Side-chain edits to an antibody Fv directed at a PTS EIIB type-3 domain

An aspartate, met in the starting model by arginine and tyrosine side chains of the antibody, marked the acidic helix at the centre of the binding site. The target was a PTS EIIB type-3 domain-containing protein from Entomoplasmatales, and the sequence used may represent one domain of it.

Target sequence: MKEIKGLILCSGGYSSSIISNRLNELGEEYNLKFEEGGYGNDNISALGDKYDLILFAPHLSMYFDEYEDVLLEKNVPLIQIESREYVSSNVEILFNRILEVLSL

Starting Fv: VH: EVQLVESGGGLVKPGGSLKLSCAASGFTVSYHVMSWVRQSPEKRLEWVAEVRTHGDRTYYPDTLTGRFTISRDNAKNTLYLEMTSLRSEDTAMYYCASKNYKGNYWGQGTLVTVSA VL: DIVMTQSPSSLAVSVGEKVTMSCRSSQSLFRSRVEVNLLAWFQQKPGQSPKMLIYWASTRYSGVPDRFTGSGSGTDFTLTISSVQAEDLAVYYCKQGYSGATFGGGTKLEIK

Predicted structure:
Amino acid sequence: MKEIKGLILCSGGYSSSIISNRLNELGEEYNLKFEEGGYGNDNISALGDKYDLILFAPHLSMYFDEYEDVLLEKNVPLIQIESREYVSSNVEILFNRILEVLSL
Amino acid sequence: EVQLVESGGGLVKPGGSLKLSCAASGFTVSYHVMSWVRQSPEKRLEWVAEVRTHGDRTYYPDTLTGRFTISRDNAKNTLYLEMTSLRSEDTAMYYCASKNYKGNYWGQGTLVTVSA
Amino acid sequence: DIVMTQSPSSLAVSVGEKVTMSCRSSQSLFRSRVEVNLLAWFQQKPGQSPKMLIYWASTRYSGVPDRFTGSGSGTDFTLTISSVQAEDLAVYYCKQGYSGATFGGGTKLEIK
């Protein structure tokens, strides 16, 4: 099964690593792997070449449309994480949305 | 395979209304940026409406504000364009288009003619 | 409003010739936050809907032949076809994606 690479963009911190760890547990069956990155650390071209999926932490919602426009031309979906999904107990809700977007 | 099929075009008098449909297959419209683009008889292309993936936010060019409404029905996997107060300059071929991780797709278009 | 101006409005060339067409915007299309020029090129063959050729000014869309090259930045952009083929007969449009979307008026390419 081909590996699918996702990137969670955030300002860092404890919550993002907890979420990525839980998504990696859930994604094992699909060979779906998640990494974390800092918003603004990399250019969009590099991100679009390296990842199959990008996720925005809740506080990045103001930048969503601009990044979506650029990433979708490269055929890389962008998912906005909702605040209620950004806790370990609700990560399965987010994961189900990821599966739907990827048609898995 | 991805397919977009527009329908609902036709002849309408100035001041009239029309609702276009775009049936999608091969992907789910609710998770993709969807838009309408029109082409005049003079072959000019004009973006007329867009709906985003998050929050169902909609956008229109300033020149069309208040007359056109884009919407989608996720249960029917269908995109809509509602047009009101139609004018002769709205005569065009109306294309449904998507940007998604499977690519940039356009339908074959549906013709709208606004004439007295 | 961003105005997009294409030139020439039409041209005719023989198979194998090099073609260059221009697209100019009334303001810069460089978006610094995402570090790209939000300019795309589309091809519309007779009787067909438009198809994307180039995005981000110079990146070829999947499946587009190498003879199509986009270049330029800021306000001045160029589409080059290095060796025109008979199937390249079409109208070519540029589109800005910086603020909403605006298409240029098109360049009609004819084959002699």

All structures and changes in binding described here were predicted by computation, and none was observed in an experiment. Residues were numbered sequentially along each chain. Antibody residues are labelled heavy or light, and unlabelled residues belong to the target. Each variant was made from the parent sequence, meaning the best design up to that point.

(1) R to S at heavy position 52 gave a poorer predicted binder than the starting Fv. In CDR-H2, the arginine had formed salt bridges with the target's D65, E68 and D69 and a hydrogen bond to the D65 backbone. The variant could not be placed reliably on the target, probably because serine lacked the charge and reach to engage this acidic cluster. The edit was discarded.

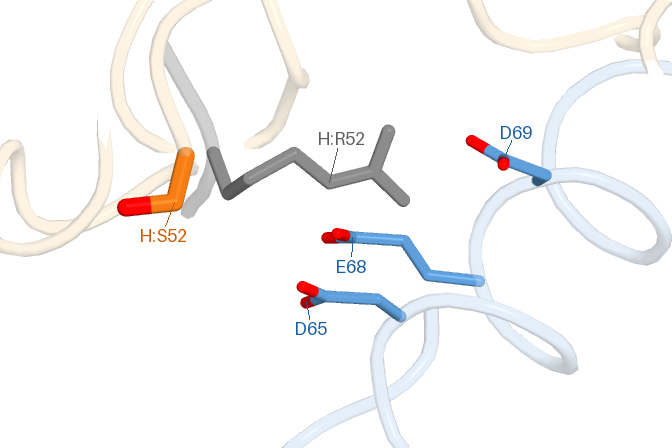
R to S at heavy position 52, overlaid on the parent's pose, with the old side chain in gray, the new one in orange and target residues D65, E68 and D69 in blue. Only one of the repeated predictions is pictured each time, with dashes for its possible hydrogen bonds; the description keeps to bonds found in a majority of the models.

(2) With R to S at light position 33, the variant ranked about the same as the parent sequence, which was retained. This CDR-L1 arginine had rested against Y63, E66 and Y67 and formed a salt bridge with E66, whereas serine offered a hydrogen bond to E66. That bond may have sufficed because light R31 also paired with the same glutamate.

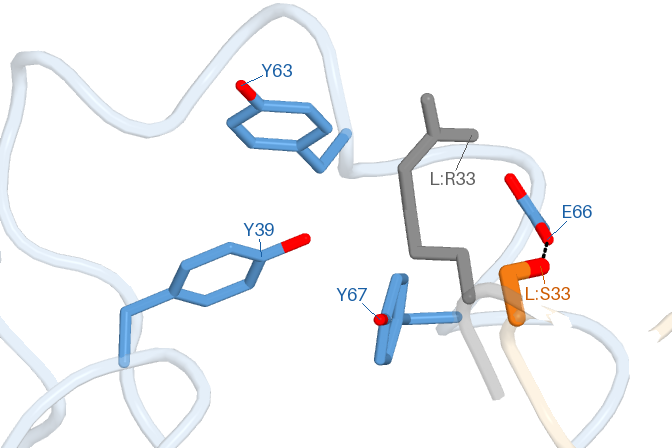
R to S at light position 33, with target residues Y39, Y63, E66 and Y67.

(3) A variant combining V to N at heavy position 33 with G to Q at heavy position 103 ranked worse and was dropped. The CDR-H1 valine had lain against E68 and L72, and the backbone of the CDR-H3 glycine had hydrogen-bonded to N75. No dependable binding geometry emerged. A polar amide beside L72, or added bulk at the glycine, could have been responsible, but the effects were not separated.

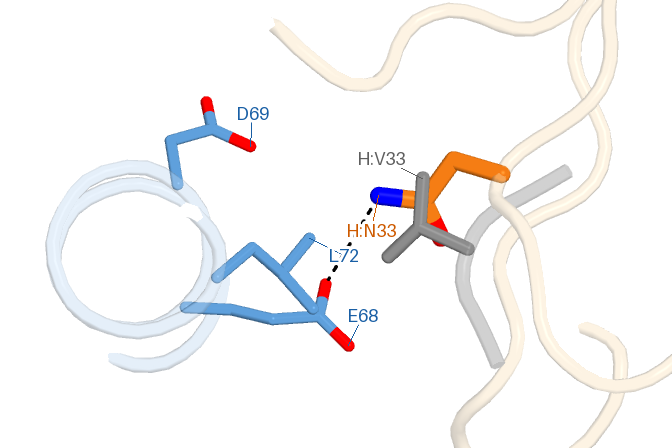
V to N at heavy position 33, with target residues E68, D69 and L72.

(4) R to Y at heavy position 57 made the Fv a poorer predicted binder, and the parent sequence stood. The edit removed a CDR-H2 salt bridge to D65 and left the arrangement of the complex uncertain. Although tyrosine can donate a hydrogen bond to a carboxylate, its neutral ring apparently could not stand in for a positive charge.

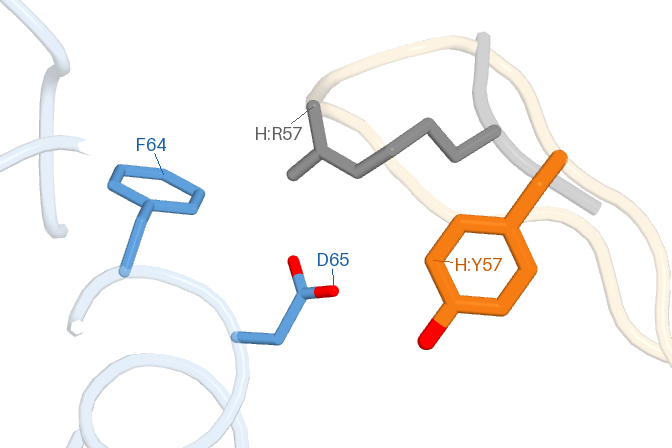
R to Y at heavy position 57, with target residues F64 and D65.

(5) V to Y at light position 34 left the ranking essentially unchanged and was not adopted. The CDR-L1 valine had occupied a hydrophobic patch formed by I44, Y67 and V70. Tyrosine kept I44 and V70 but exchanged Y67 for contact and a hydrogen bond with E66. Elsewhere, heavy G103 lost its backbone bond to N75 and light R33 lost contact with Y63, so gains and losses may have cancelled.

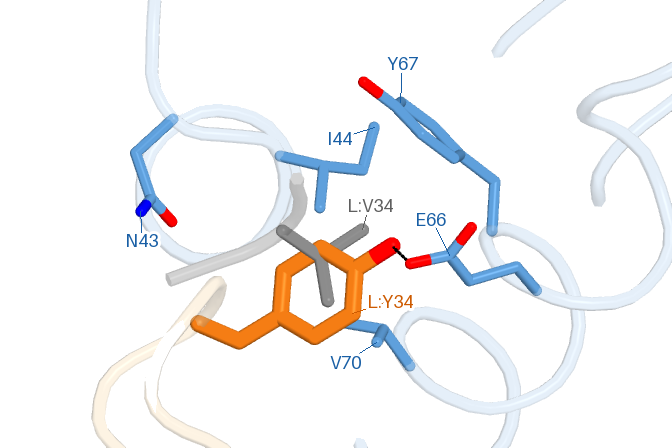
V to Y at light position 34, with target residues N43, I44, E66, Y67 and V70.

(6) The variant carrying R to D at heavy position 52 ranked worse and was set aside. Its placement was too uncertain for new contacts to be assigned. In the parent's geometry, aspartate would have brought a negative charge toward D65, E68 and D69, plausibly replacing the arginine's salt bridges with repulsion.

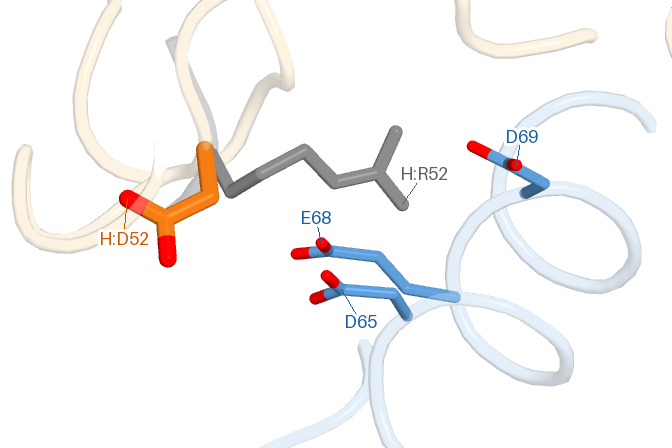
R to D at heavy position 52, overlaid on the parent's pose, with target residues D65, E68 and D69.

(7) R to L at heavy position 57 produced a poorer predicted binder, so the arginine stayed. Leucine could not reproduce the salt bridge to D65, and the complex was not modelled with confidence. Since an aromatic and an aliphatic replacement had both fallen short, charge seemed to matter more here than hydrophobic bulk.

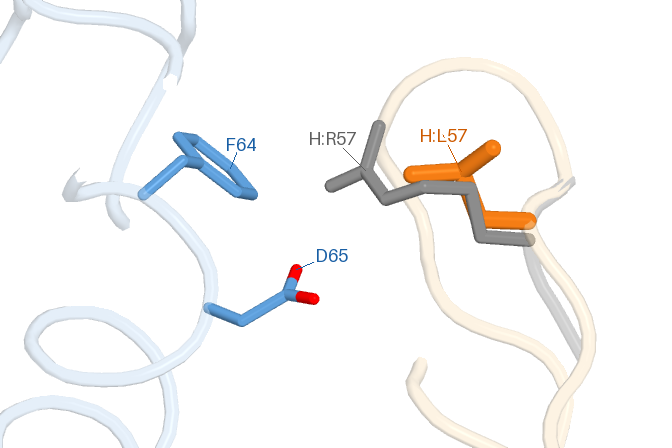
R to L at heavy position 57, with target residues F64 and D65.

(8) Together, R to N at heavy position 52 and E to H at light position 35 ranked worse, and neither was kept. The arginine had bridged the acidic cluster, while the CDR-L1 glutamate had leaned on N43. The new residues could not be located reliably against the target. Given variants 1 and 6, loss of the arginine was a likely explanation, and the histidine's own effect remained unknown.

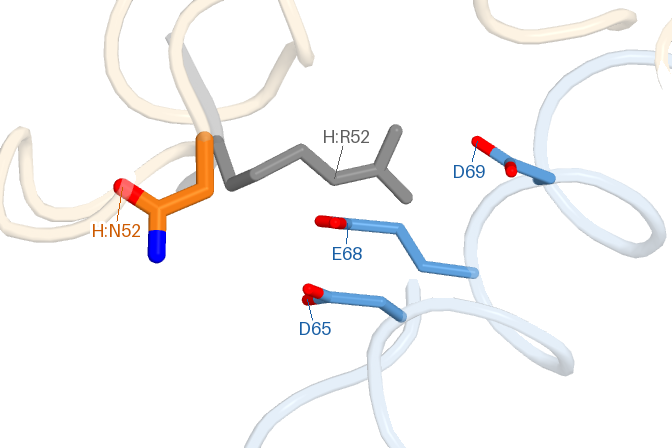
R to N at heavy position 52, overlaid on the parent's pose, with target residues D65, E68 and D69.

(9) Pairing R to N at heavy position 52 with V to K at light position 34 gave a poorer predicted binder, leaving the parent sequence in place. Besides removing the arginine's salt bridges, the edits put a charge where valine had met I44, Y67 and V70. No trustworthy bound structure was obtained. Lysine may have suited that nonpolar patch badly, but the missing arginine alone could have accounted for the result.

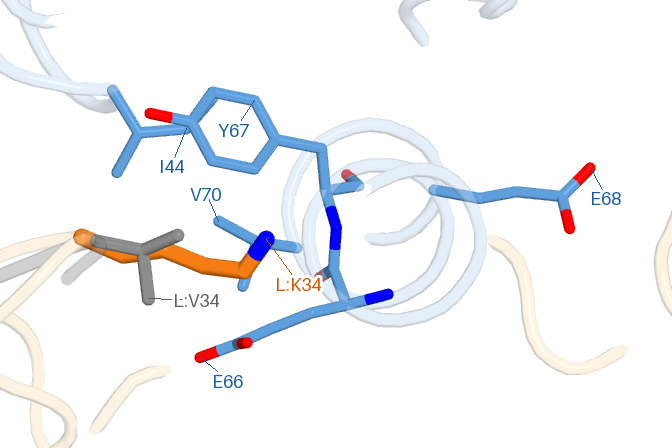
V to K at light position 34, overlaid on the parent's pose, with target residues I44, E66, Y67, E68 and V70.

(10) V to L at heavy position 33 ranked far better, and this variant became the parent sequence. Valine had touched E68 and L72, whereas the longer leucine rested on L72 alone. Around it, heavy T28 took over from heavy Y31 in hydrogen-bonding to E100, heavy Y31 gained contact with R97, and the heavy N100 backbone bonded to N75. Heavy Y101 gave up its contact with N75 and its bond to the V101 backbone. Leucine may have fitted L72 more snugly and reseated the neighbouring loops, although the contacts did not clearly explain so large a gain.

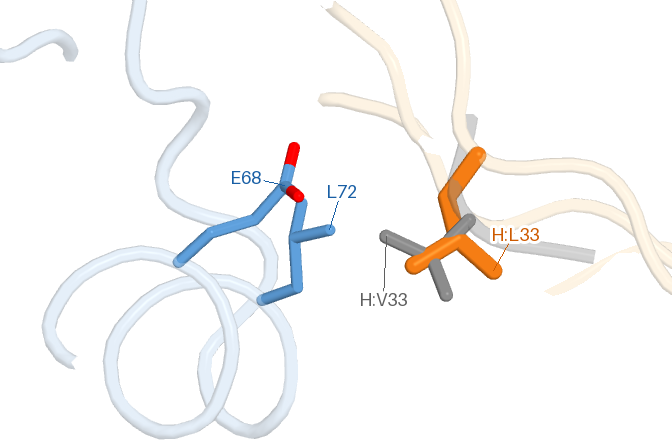
V to L at heavy position 33, with target residues E68 and L72.

(11) V to Q at heavy position 29 yielded a far poorer predicted binder than the new parent sequence and was rejected. Neither residue made lasting contact with the target. Nevertheless, heavy T28 lost its bond to E100, heavy Y31 its contact with R97, and heavy H54 its contact with Q80. The valine probably supported CDR-H1 from within, a role ill suited to a longer, polar glutamine.

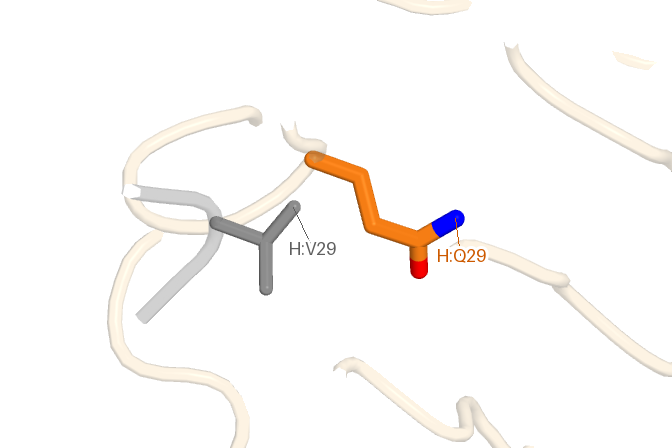
V to Q at heavy position 29, with no target residue near enough to be drawn.

(12) With Y to G at heavy position 31 and G to R at heavy position 103, the variant ranked far worse and was not carried forward. The CDR-H1 tyrosine had covered R97, E100 and V101, while the glycine only grazed N75 in this parent. The variant's position on the target was unresolved. Removing the ring and crowding CDR-H3 with arginine were both plausible causes.

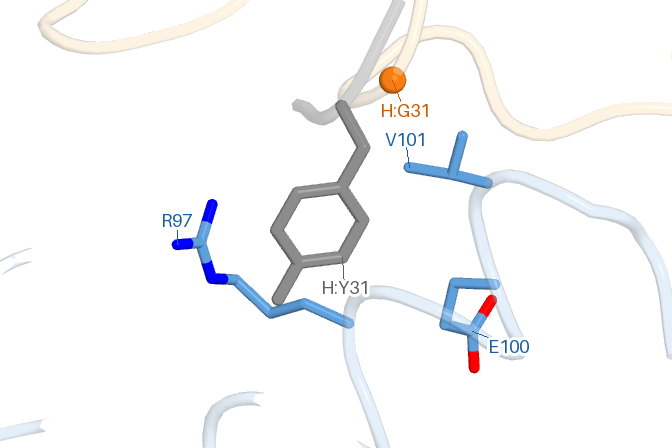
Y to G at heavy position 31, overlaid on the parent's pose, with target residues R97, E100 and V101.

(13) Y to Q at heavy position 31, made alone, gave a far poorer predicted binder, and the parent sequence was kept. No reliable complex was predicted. Glutamine could still form hydrogen bonds but lacked the broad, flat face that tyrosine had laid over R97, E100 and V101, which suggested that the ring was the useful feature.

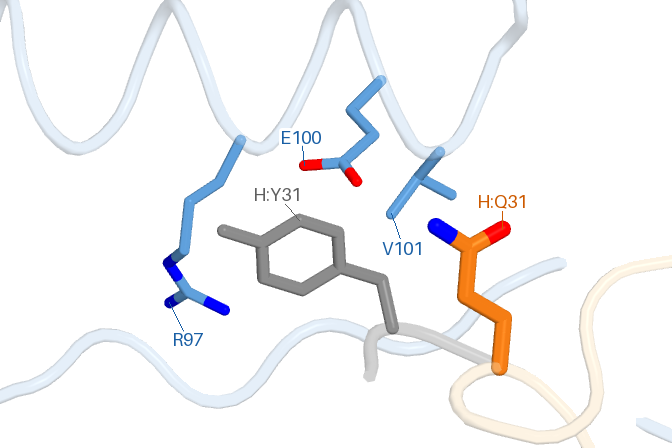
Y to Q at heavy position 31, with target residues R97, E100 and V101.

(14) The combination of Y to F at heavy position 31 and K to Y at heavy position 102 was a better predicted binder, and both edits entered the parent sequence. Phenylalanine kept a ring against R97 and E100, though no longer against V101. In CDR-H3, the lysine had only brushed the target's L102, whereas tyrosine lay against it and hydrogen-bonded to its backbone. Bonds from heavy T28 to E100 and from light Y55 to K74 were lost. The new tyrosine contacts may have outweighed these losses, but neither edit was tested alone.

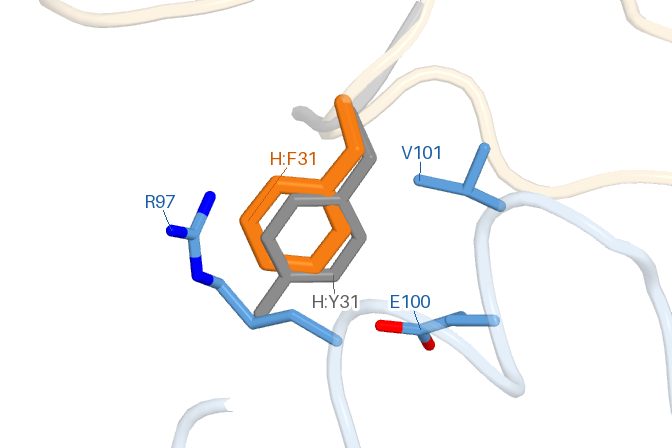
Y to F at heavy position 31, with target residues R97, E100 and V101.

(15) N to W at heavy position 104 ranked far worse and was discarded. The CDR-H3 asparagine had hydrogen-bonded to N75, while tryptophan made only glancing contact with E73. The heavy N100 backbone also lost its bond to N75, although heavy F31 gained contact with V101. The bulky indole appeared to disrupt the polar network around N75 while offering little in return.

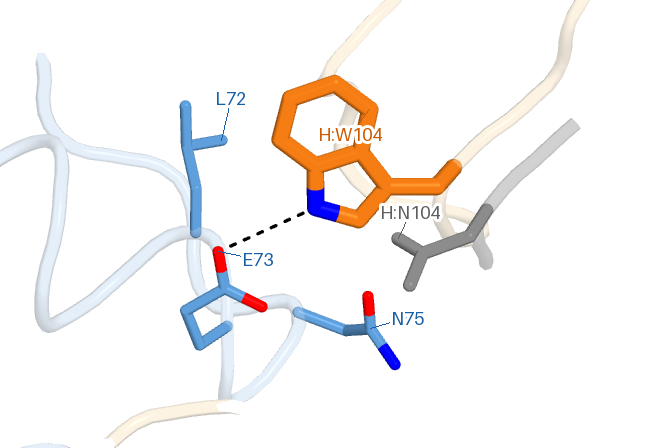
N to W at heavy position 104, with target residues L72, E73 and N75.

(16) After G to L at heavy position 103, the Fv was a far poorer predicted binder, so the glycine was retained. Its backbone had hydrogen-bonded to N75, and the leucine variant could not be positioned with any certainty. The loop may have needed glycine's small size or backbone freedom, a reading consistent with the glutamine and arginine tried alongside other edits in variants 3 and 12.

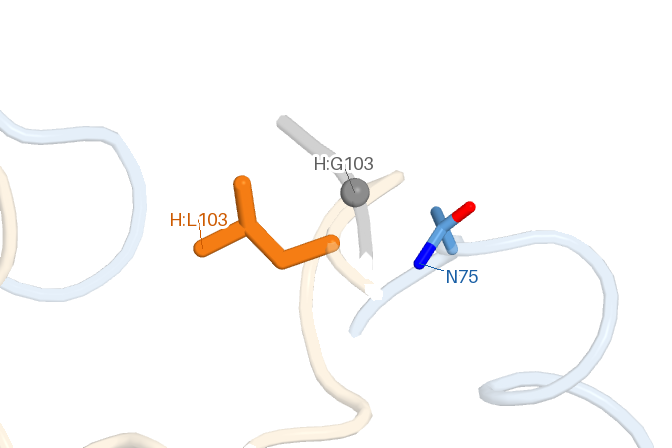
G to L at heavy position 103, overlaid on the parent's pose, with target residue N75.

(17) T to R at light position 59 ranked better and was kept. The CDR-L2 threonine had made no persistent contact with the target, but arginine reached D49 and formed a salt bridge. Heavy T28 regained its bond to E100 and light V34 gained contact with E66, while heavy H54 lost contact with E82 and light R33 with Y67. Pairing a long, positive side chain with a previously unused carboxylate was the likeliest source of the gain.

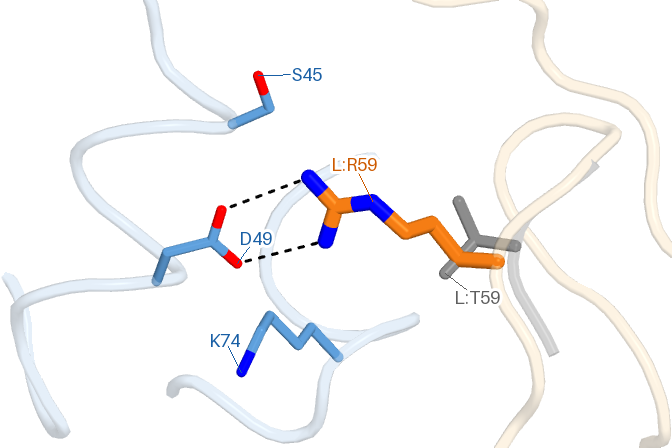
T to R at light position 59, with target residues S45, D49 and K74.

Variant 17 was the best design overall. It ranked far better than the starting Fv, and its interface was predicted with confidence. It carried Y to F at position 31, V to L at position 33 and K to Y at position 102 in the heavy chain, with T to R at position 59 in the light chain.

Final Fv: VH: EVQLVESGGGLVKPGGSLKLSCAASGFTVSFHLMSWVRQSPEKRLEWVAEVRTHGDRTYYPDTLTGRFTISRDNAKNTLYLEMTSLRSEDTAMYYCASKNYYGNYWGQGTLVTVSA VL: DIVMTQSPSSLAVSVGEKVTMSCRSSQSLFRSRVEVNLLAWFQQKPGQSPKMLIYWASRRYSGVPDRFTGSGSGTDFTLTISSVQAEDLAVYYCKQGYSGATFGGGTKLEIK

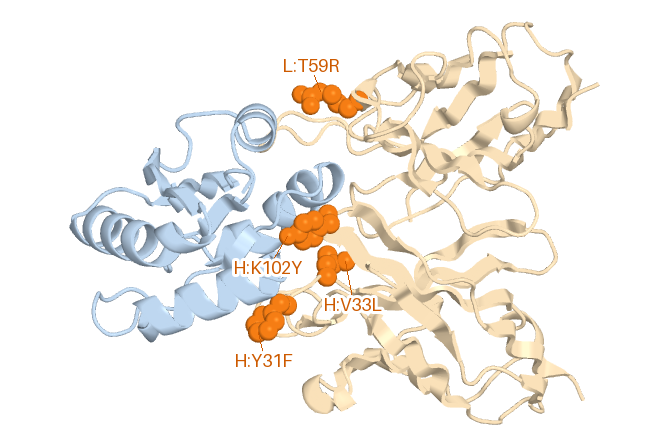
The whole final complex, with the target in pale blue, the binder in pale orange and the side chains that differ from the start as orange spheres.

Against this target, the predictions favored long, positive side chains opposite its carboxylates: heavy R52 at D65, E68 and D69, heavy R57 at D65, and light R59 at D49. They also favored leucine at heavy position 33 against L72 and an aromatic ring at heavy position 31 against R97 and E100. Tyrosine at heavy position 102, facing L102, was favored in combination with heavy F31. Around N75, the preference was for a compact, hydrogen-bonding loop containing heavy G103 and heavy N104. CDR-L1 was more tolerant, accepting serine at light position 33 or tyrosine at light position 34 without clear benefit. The predictions argued against removing the charge at heavy position 52 or 57, losing the ring at heavy position 31, adding bulk at heavy position 103 or 104, and putting a polar glutamine in place of heavy V29, even though that valine lay outside the direct interface.